Engineer: Which surface does this antibody Fv cover on its target, an immunity 53 family protein from Chitinophagaceae?

The target sequence is MISWIEQWFFENCDGYWEHENSISIQTSDNPGWIVEIDLSNTQLQDLSIPYSVIEISDRDWIGYSVVNKKFTGVGDIFKLEKIIELFKTLVDKYTGFQ

The starting Fv is VH: EVQLQQSGPELVKPGASVKMSCKASGNAFTSAPMHWVKQKPGQGLEWIGYIAAYQGDTKYNEKFKGKATLTSDKSSSTAYMELSSLTSEDSAVYYCALGNYLRRWGQGTLVTVSA VL: DIVMTQSPATLSVTPGDRVSLSCRASQSIYNRLHWYRQKSHESPRLLIKYANVKISGIPSRFSGSGSGSDFTLSINSVEPEDVGVYYCQNTYDTLRTFGSGTKLEIK

Here is the predicted structure of the unmutated complex.
């Protein structure tokens, strides 16, 4: 997953975009992860997905949204890679990037 | 603003080689691949390949493998393209362009292959 | 290989006309389609990336639409400075093929 998101970011690099767009990965107080990916000036900028979460237990949950040109993924402490996989699924579905 | 400055026109004989350059201004060279595009006089555009200098990656259109060689010099923010075994079919303007959707273009280098 | 077909080959218009330029791929390329304008004796200029994402600094009269295999570049009120050749480019496959271009000229 790490090499995949590197290639996705690189695909969008043009001398301008990479200086205006960011990816952030932070821990949350739940505990868990928050992954934010700026989608401005990408193929996904008009995508809109309301927040949803799948919660199996207090220790097994993952959620995401795409709102205001931003992907936001959240999950428990073992979901960082799964959040990035969710983002990959959206990119594959709507852009044909591999 | 990103600017790409290409080397001047070349007049060369069949069978020779030519090496042209594309210098990127500012920090643009560090983050985006440099693409090369061919345009024969009065004709359309044909993608040649790219070089991603800091990743060390090159990719070529299969039609240009063996014809074009892409290199770079990070210290001077300059990409190079060498064309070998020149024929009249290689007479064209050659552009460099930055990023995978060609966000900024150089002014072009005219190559004329003449006996 | 993905073939990119642009039509019409030449479009002659009057300033103020609304025009549409067509680009068709021989198979689905999703939204991996970019539009360029080349004025006489100049380098191409990127207008729209990924079918409909307009580049900063491009006039509001330009827009892009379509997905899959059928794409359109629209100019809602042509100005004299818009003359030139318009190219689409597929970046879905490894050849990154351009269309043959549409020449836009003023009557």

Analyst: It covers a patch of helix and loop. The heavy chain lies over the target's stretch from F10 to E18, including acidic E11 and D14. The light chain also reaches E11, along with target N41, Q43, Q45 and T95 to F97. Numbering runs sequentially along each chain, and binder residues are marked heavy or light. Every structure and effect here is a prediction, with no binding measurements behind it. Each trial is compared with the parent, the best design so far.

Engineer: What happens with heavy R103W in CDR-H3 and light V53Y in CDR-L2?

Analyst: The pair is predicted to destabilize the complex severely, and no reliable pose emerges. In the parent, heavy R103 forms a salt bridge with target D14 and lies against Y16, while light V53 rests on target N41 and Q45. Tryptophan cannot supply that charge and tyrosine adds bulk, but either swap could be responsible.

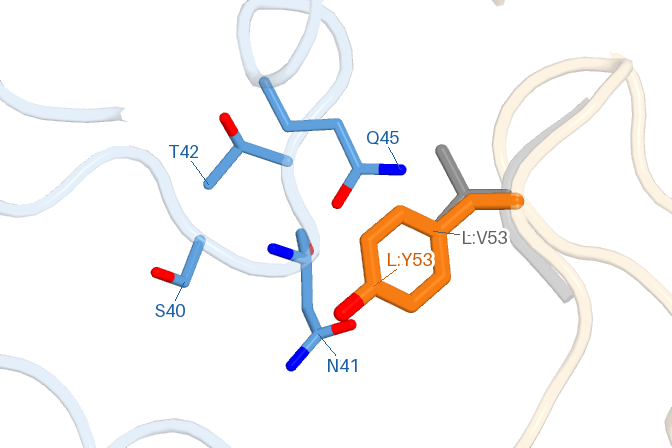
Light V53Y is shown near target N41, T42 and Q45, with the old side chain gray, the new one orange and target residues blue. The close-ups each come from a single predicted structure, whose polar contacts are dashed; the text counts only contacts that most of the models share.

Engineer: How about heavy G99Y in CDR-H3 with light Y30H in CDR-L1?

Analyst: This variant underperforms badly in silico and cannot be placed with confidence. Heavy G99 only grazes target C13 and D14, and may lack room for a ring. Light Y30 covers target T95 and G96, where histidine would offer a smaller, more polar surface.

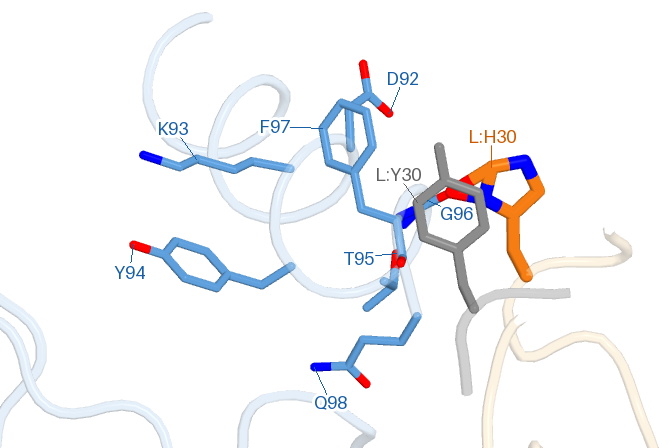
Light Y30H is shown beside target Y94, T95, G96 and F97.

Engineer: And heavy G99Q with light R96Y in CDR-L3?

Analyst: Strong destabilization is predicted, again without a trustworthy pose. Glutamine might crowd the space by target C13 and D14. Light R96 has no consistent contact with the target, though replacing it could disturb the antibody's own loops.

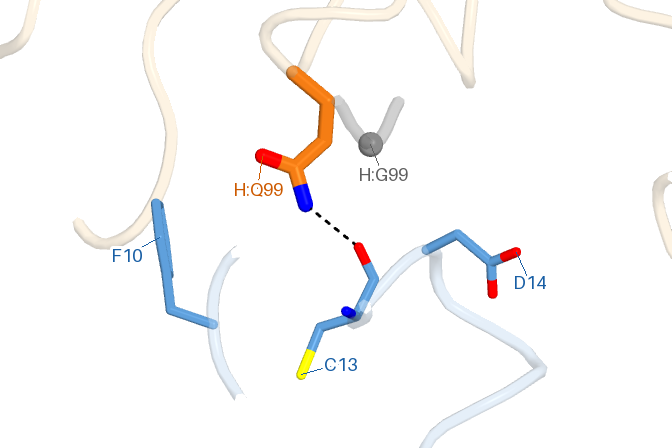
Heavy G99Q is shown with target F10, C13 and D14.

Engineer: What does heavy P33D do in CDR-H1?

Analyst: It performs about level with the parent in silico, so proline stays. Aspartate sits against target F10 as proline does. Among other shifts, heavy N100 loses its hydrogen bond to target E11 while light Y50 gains one to that residue's backbone, so the changes may offset each other.

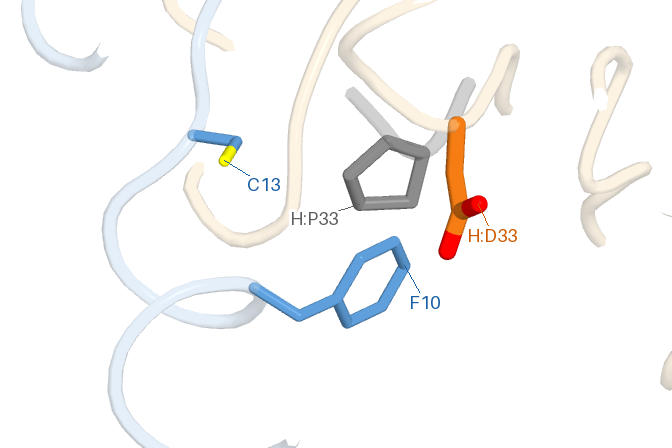
Heavy P33D is shown next to target F10 and C13.

Engineer: What about heavy G99A with heavy R104Y, both in CDR-H3?

Analyst: Together they are predicted to stabilize the complex, and this becomes the parent. Alanine settles against target D14, which glycine only brushes. Tyrosine gives up arginine's hydrogen bond to target Y16 and makes only glancing contact, while light Y30 gains target Y94 and light R32 gains T95 and G96. A methyl group filling a small gap is a plausible reason, but neither swap appears alone, so the credit belongs to the pair.

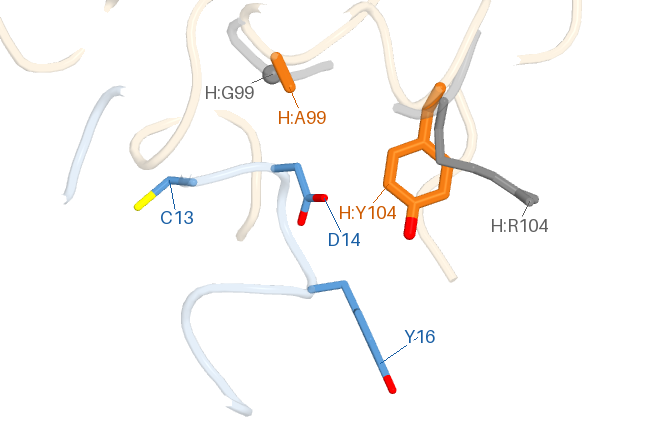
Heavy G99A and R104Y are shown with target C13, D14 and Y16.

Engineer: How does heavy P33L fare with light Y50E in CDR-L2?

Analyst: It underperforms the new parent by a wide margin in silico, leaving the pose uncertain. Heavy P33 meets target F10, and light Y50 lies against target Q43. Glutamate would remove that ring and bring negative charge near target E11, which could repel it, although the leucine may also contribute.

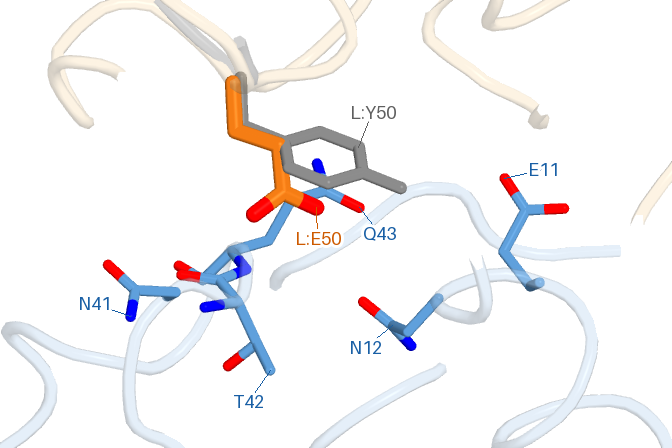
Light Y50E is shown near target E11, N12 and Q43.

Engineer: Suppose we combine heavy R103Y with light N31W in CDR-L1?

Analyst: That is predicted to destabilize the complex greatly. Tryptophan spreads over target Q43, Y94 and T95, where asparagine only skims Q43. But tyrosine, while still touching target D14, cannot keep the salt bridge, and heavy N100 lets go of target E11. The added surface apparently fails to make up for the lost polar contacts.

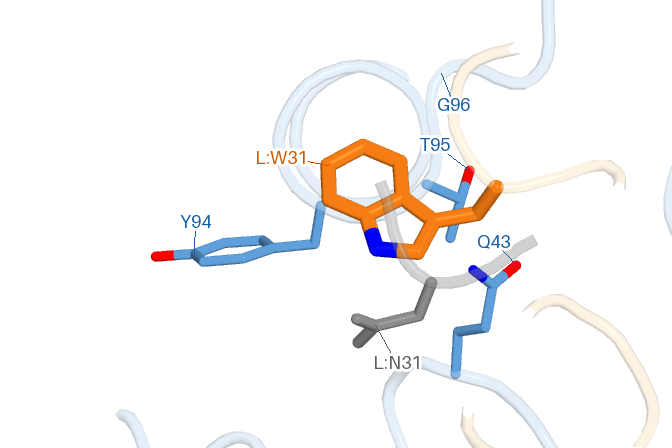
Light N31W is shown with target Q43, Y94 and T95.

Engineer: What about light R32I alone, also in CDR-L1?

Analyst: Isoleucine underperforms in silico. The arginine forms a salt bridge with target E11, hydrogen-bonds to Q43 and lies along T95 and G96, whereas isoleucine retains only G96. The bridge from heavy R103 to target D14 disappears too. This suggests that arginine's reach and charge help tie separate parts of the site together.

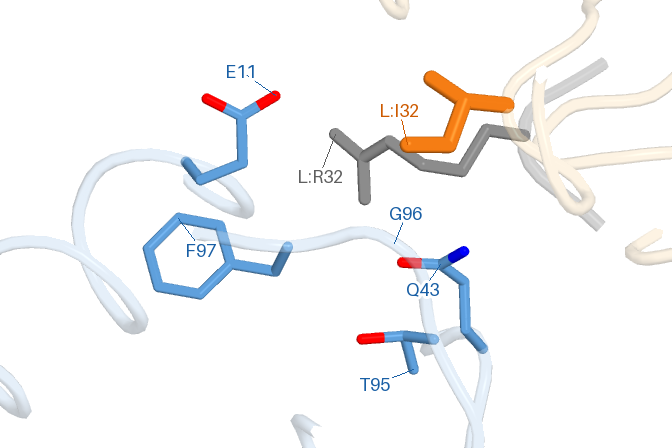
Light R32I is shown among target E11, Q43, T95 and G96.

Engineer: And heavy P33Y with light Y50F?

Analyst: The prediction is a less stable complex. Phenylalanine keeps target Q43, adds a backbone hydrogen bond to it and touches E11. The new tyrosine still meets target F10, but heavy A52 and Q55 lose their contact with that ring. It may be displacing its neighbors, though the missing hydroxyl at light 50 could matter as well.

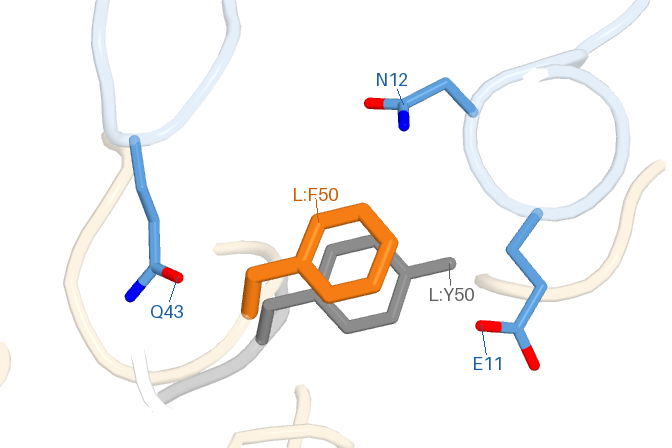
Light Y50F is shown beside target E11, N12 and Q43.

Engineer: What comes of light N52R in CDR-L2?

Analyst: Predicted stability is essentially unchanged, and the parent stays. A hydrogen bond to target D46 becomes a salt bridge. At the edge of the site, the cost of shedding water and fixing a flexible arginine may cancel the attraction.

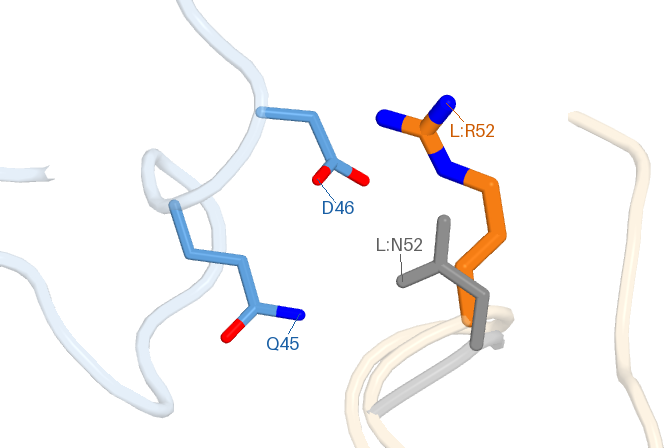
Light N52R is shown with target Q45 and D46.

Engineer: How about heavy L98M with light Y92L, one in each CDR3?

Analyst: In silico, the pair underperforms. Methionine only brushes target D14, just like the leucine it replaces. On the light chain, leucine fails to hold tyrosine's contact with target G96, and R32 loses target T95. That points toward the lost ring, since an aromatic face can lie flat over glycine, but the swaps aren't separated.

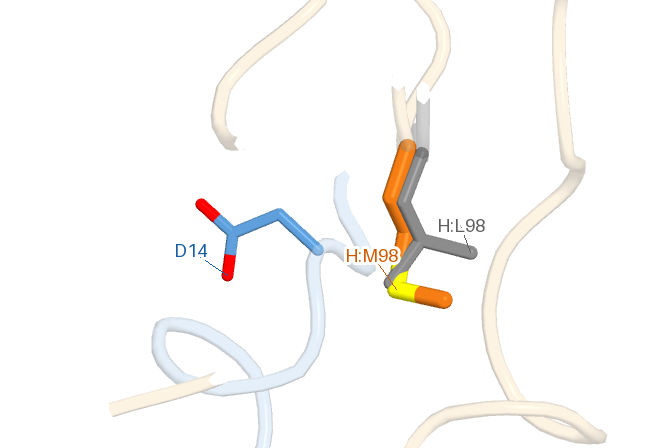
Heavy L98M is shown near target D14.

Engineer: What does light V53T do?

Analyst: It is predicted to destabilize the complex sharply. Threonine stays against target N41 but trades valine's packing with Q45 for a hydrogen bond. Elsewhere, heavy R103 loses its bridge to target D14, and light R32 loses target T95. The two side chains are similar in shape, so the position seems to prefer a nonpolar group despite its polar neighbors.

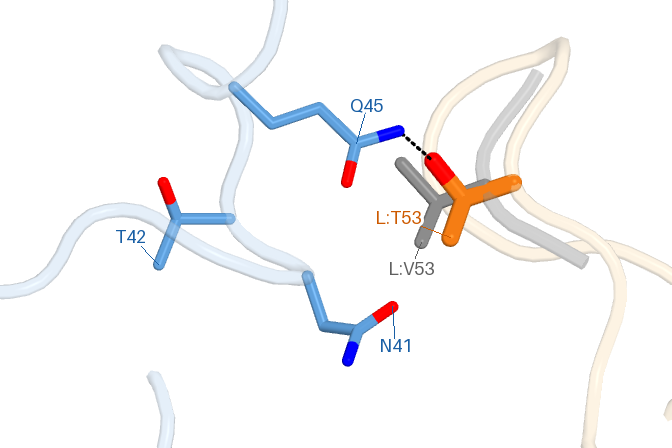
Light V53T is shown with target N41, T42 and Q45.

Engineer: And light R32Y with light K49A in the framework?

Analyst: They underperform heavily in silico, with no dependable placement on the target. Tyrosine cannot reproduce arginine's salt bridge to target E11, and alanine cannot make lysine's hydrogen bond to the target's N41 backbone. Both swaps also remove positive charge facing an acidic surface, which may compound the damage.

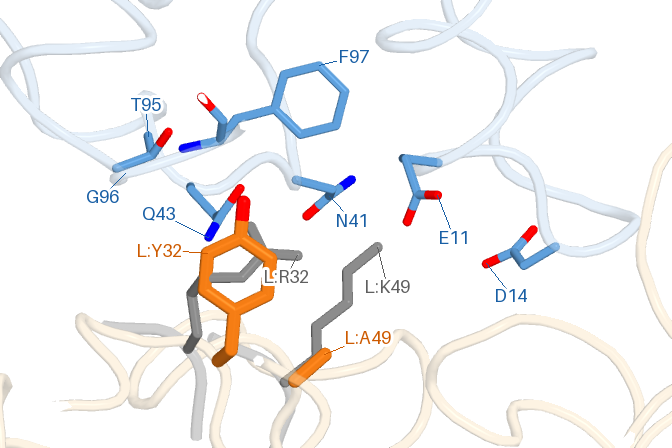
Light R32Y and K49A are shown with target E11, D14, N41 and Q43.

Engineer: What about heavy L98R by itself?

Analyst: The swap is predicted to destabilize the complex. Leucine lightly touches target D14, but arginine forms no lasting contact with the target at all. The contacts explain little here, beyond showing that a positive charge near an acid doesn't guarantee a salt bridge.

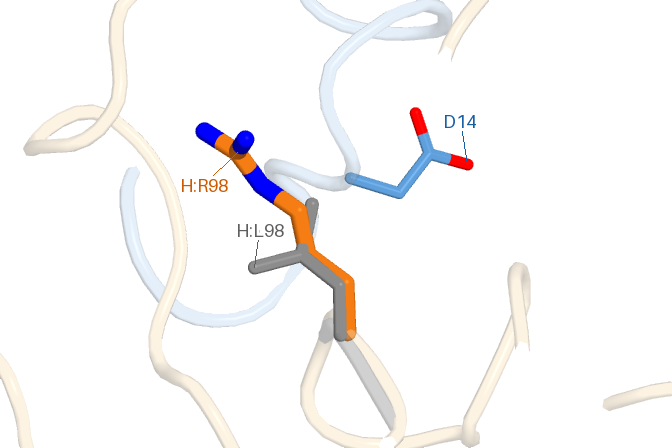
Heavy L98R is shown near target D14.

Engineer: How does light V53I fare?

Analyst: It outperforms the parent in silico and takes its place. Isoleucine keeps target N41 and Q45 and also reaches T42, although heavy Y101 stops packing against target N12. The extra carbon probably fills the space along this loop better while keeping valine's branched, nonpolar character.

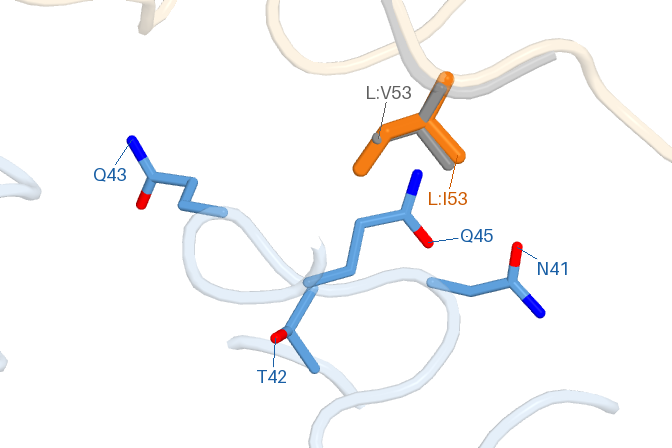
Light V53I is shown with target N41, T42, Q43 and Q45.

Engineer: And light I53Y on that parent?

Analyst: A large loss of stability is predicted. Tyrosine touches target N41 and T42 but misses Q45. Light Y30 loses target Y94 and T95, and light R32 loses its hydrogen bond to target Q43, despite new contacts elsewhere. The ring seems too bulky for this spot and may shift the light chain.

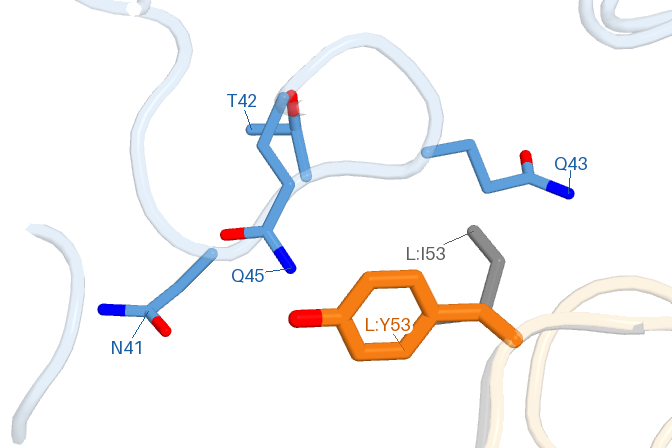
Light I53Y is shown with target N41, T42, Q43 and Q45.

Engineer: What happens with light N31L?

Analyst: Leucine underperforms in silico. In this parent the asparagine hydrogen-bonds to target Q43, which leucine can only graze. Light R32 also loses its bond to Q43 and its contact with target G96, while gaining a bond to the T95 backbone. The amide likely supports a small polar network around Q43.

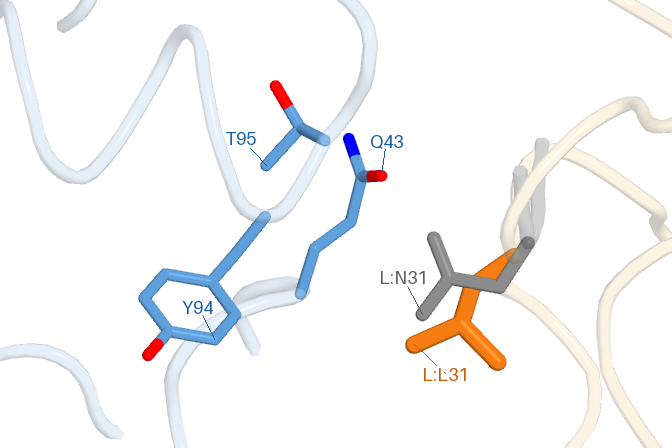
Light N31L is shown beside target Q43, Y94 and T95.

Engineer: What about heavy Y101L in CDR-H3 with light Y50F?

Analyst: This is predicted to destabilize the complex drastically, and no credible pose remains. Heavy Y101 hydrogen-bonds to target D14 and the N12 backbone, and in this parent light Y50 hydrogen-bonds to target E11. Both replacements lack a hydroxyl, so lost polar anchoring is a likely cause, though each swap's share is unknown.

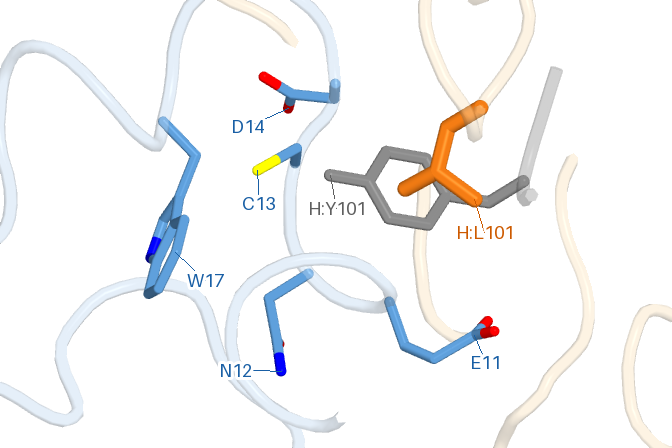
Heavy Y101L is shown with target N12, C13 and D14.

Engineer: Which design is best overall?

Analyst: The one carrying heavy G99A, heavy R104Y and light V53I. It outperforms the starting design in silico, and its interface is modelled with confidence.

Its sequence is VH: EVQLQQSGPELVKPGASVKMSCKASGNAFTSAPMHWVKQKPGQGLEWIGYIAAYQGDTKYNEKFKGKATLTSDKSSSTAYMELSSLTSEDSAVYYCALANYLRYWGQGTLVTVSA VL: DIVMTQSPATLSVTPGDRVSLSCRASQSIYNRLHWYRQKSHESPRLLIKYANIKISGIPSRFSGSGSGSDFTLSINSVEPEDVGVYYCQNTYDTLRTFGSGTKLEIK

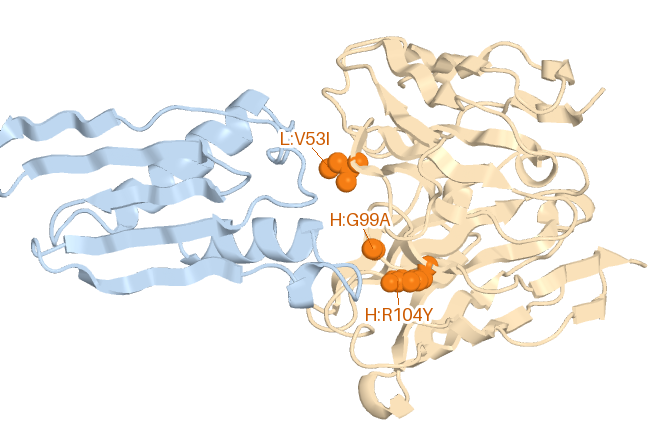
The whole final complex is shown with the target pale blue, the binder pale orange and the side chains that differ from the start as orange spheres.

Engineer: So what does this target want from a binder?

Analyst: The predictions favor charged and hydrogen-bonding partners for its acids: light R32, light Y50 and heavy N100 at target E11, and heavy R103 and Y101 at target D14. They also favor light N31 at target Q43, light K49 at the N41 backbone, and the rings of light Y30 and Y92 over the loop around target G96. Evidence for several of these comes only from paired swaps or modelled contacts.

Close fit matters too. Light 53 does best with isoleucine against target N41, T42 and Q45. Heavy 99 does well with alanine, alongside heavy Y104, and heavy 33 accepts compact proline or aspartate at target F10.

The predictions argue against threonine or tyrosine at light 53, nonpolar replacements for light N31 or R32, and probably large side chains at heavy 33 or 99. Extra positive charge is no shortcut either, since arginine brings no predicted gain at light 52 and a predicted loss at heavy 98.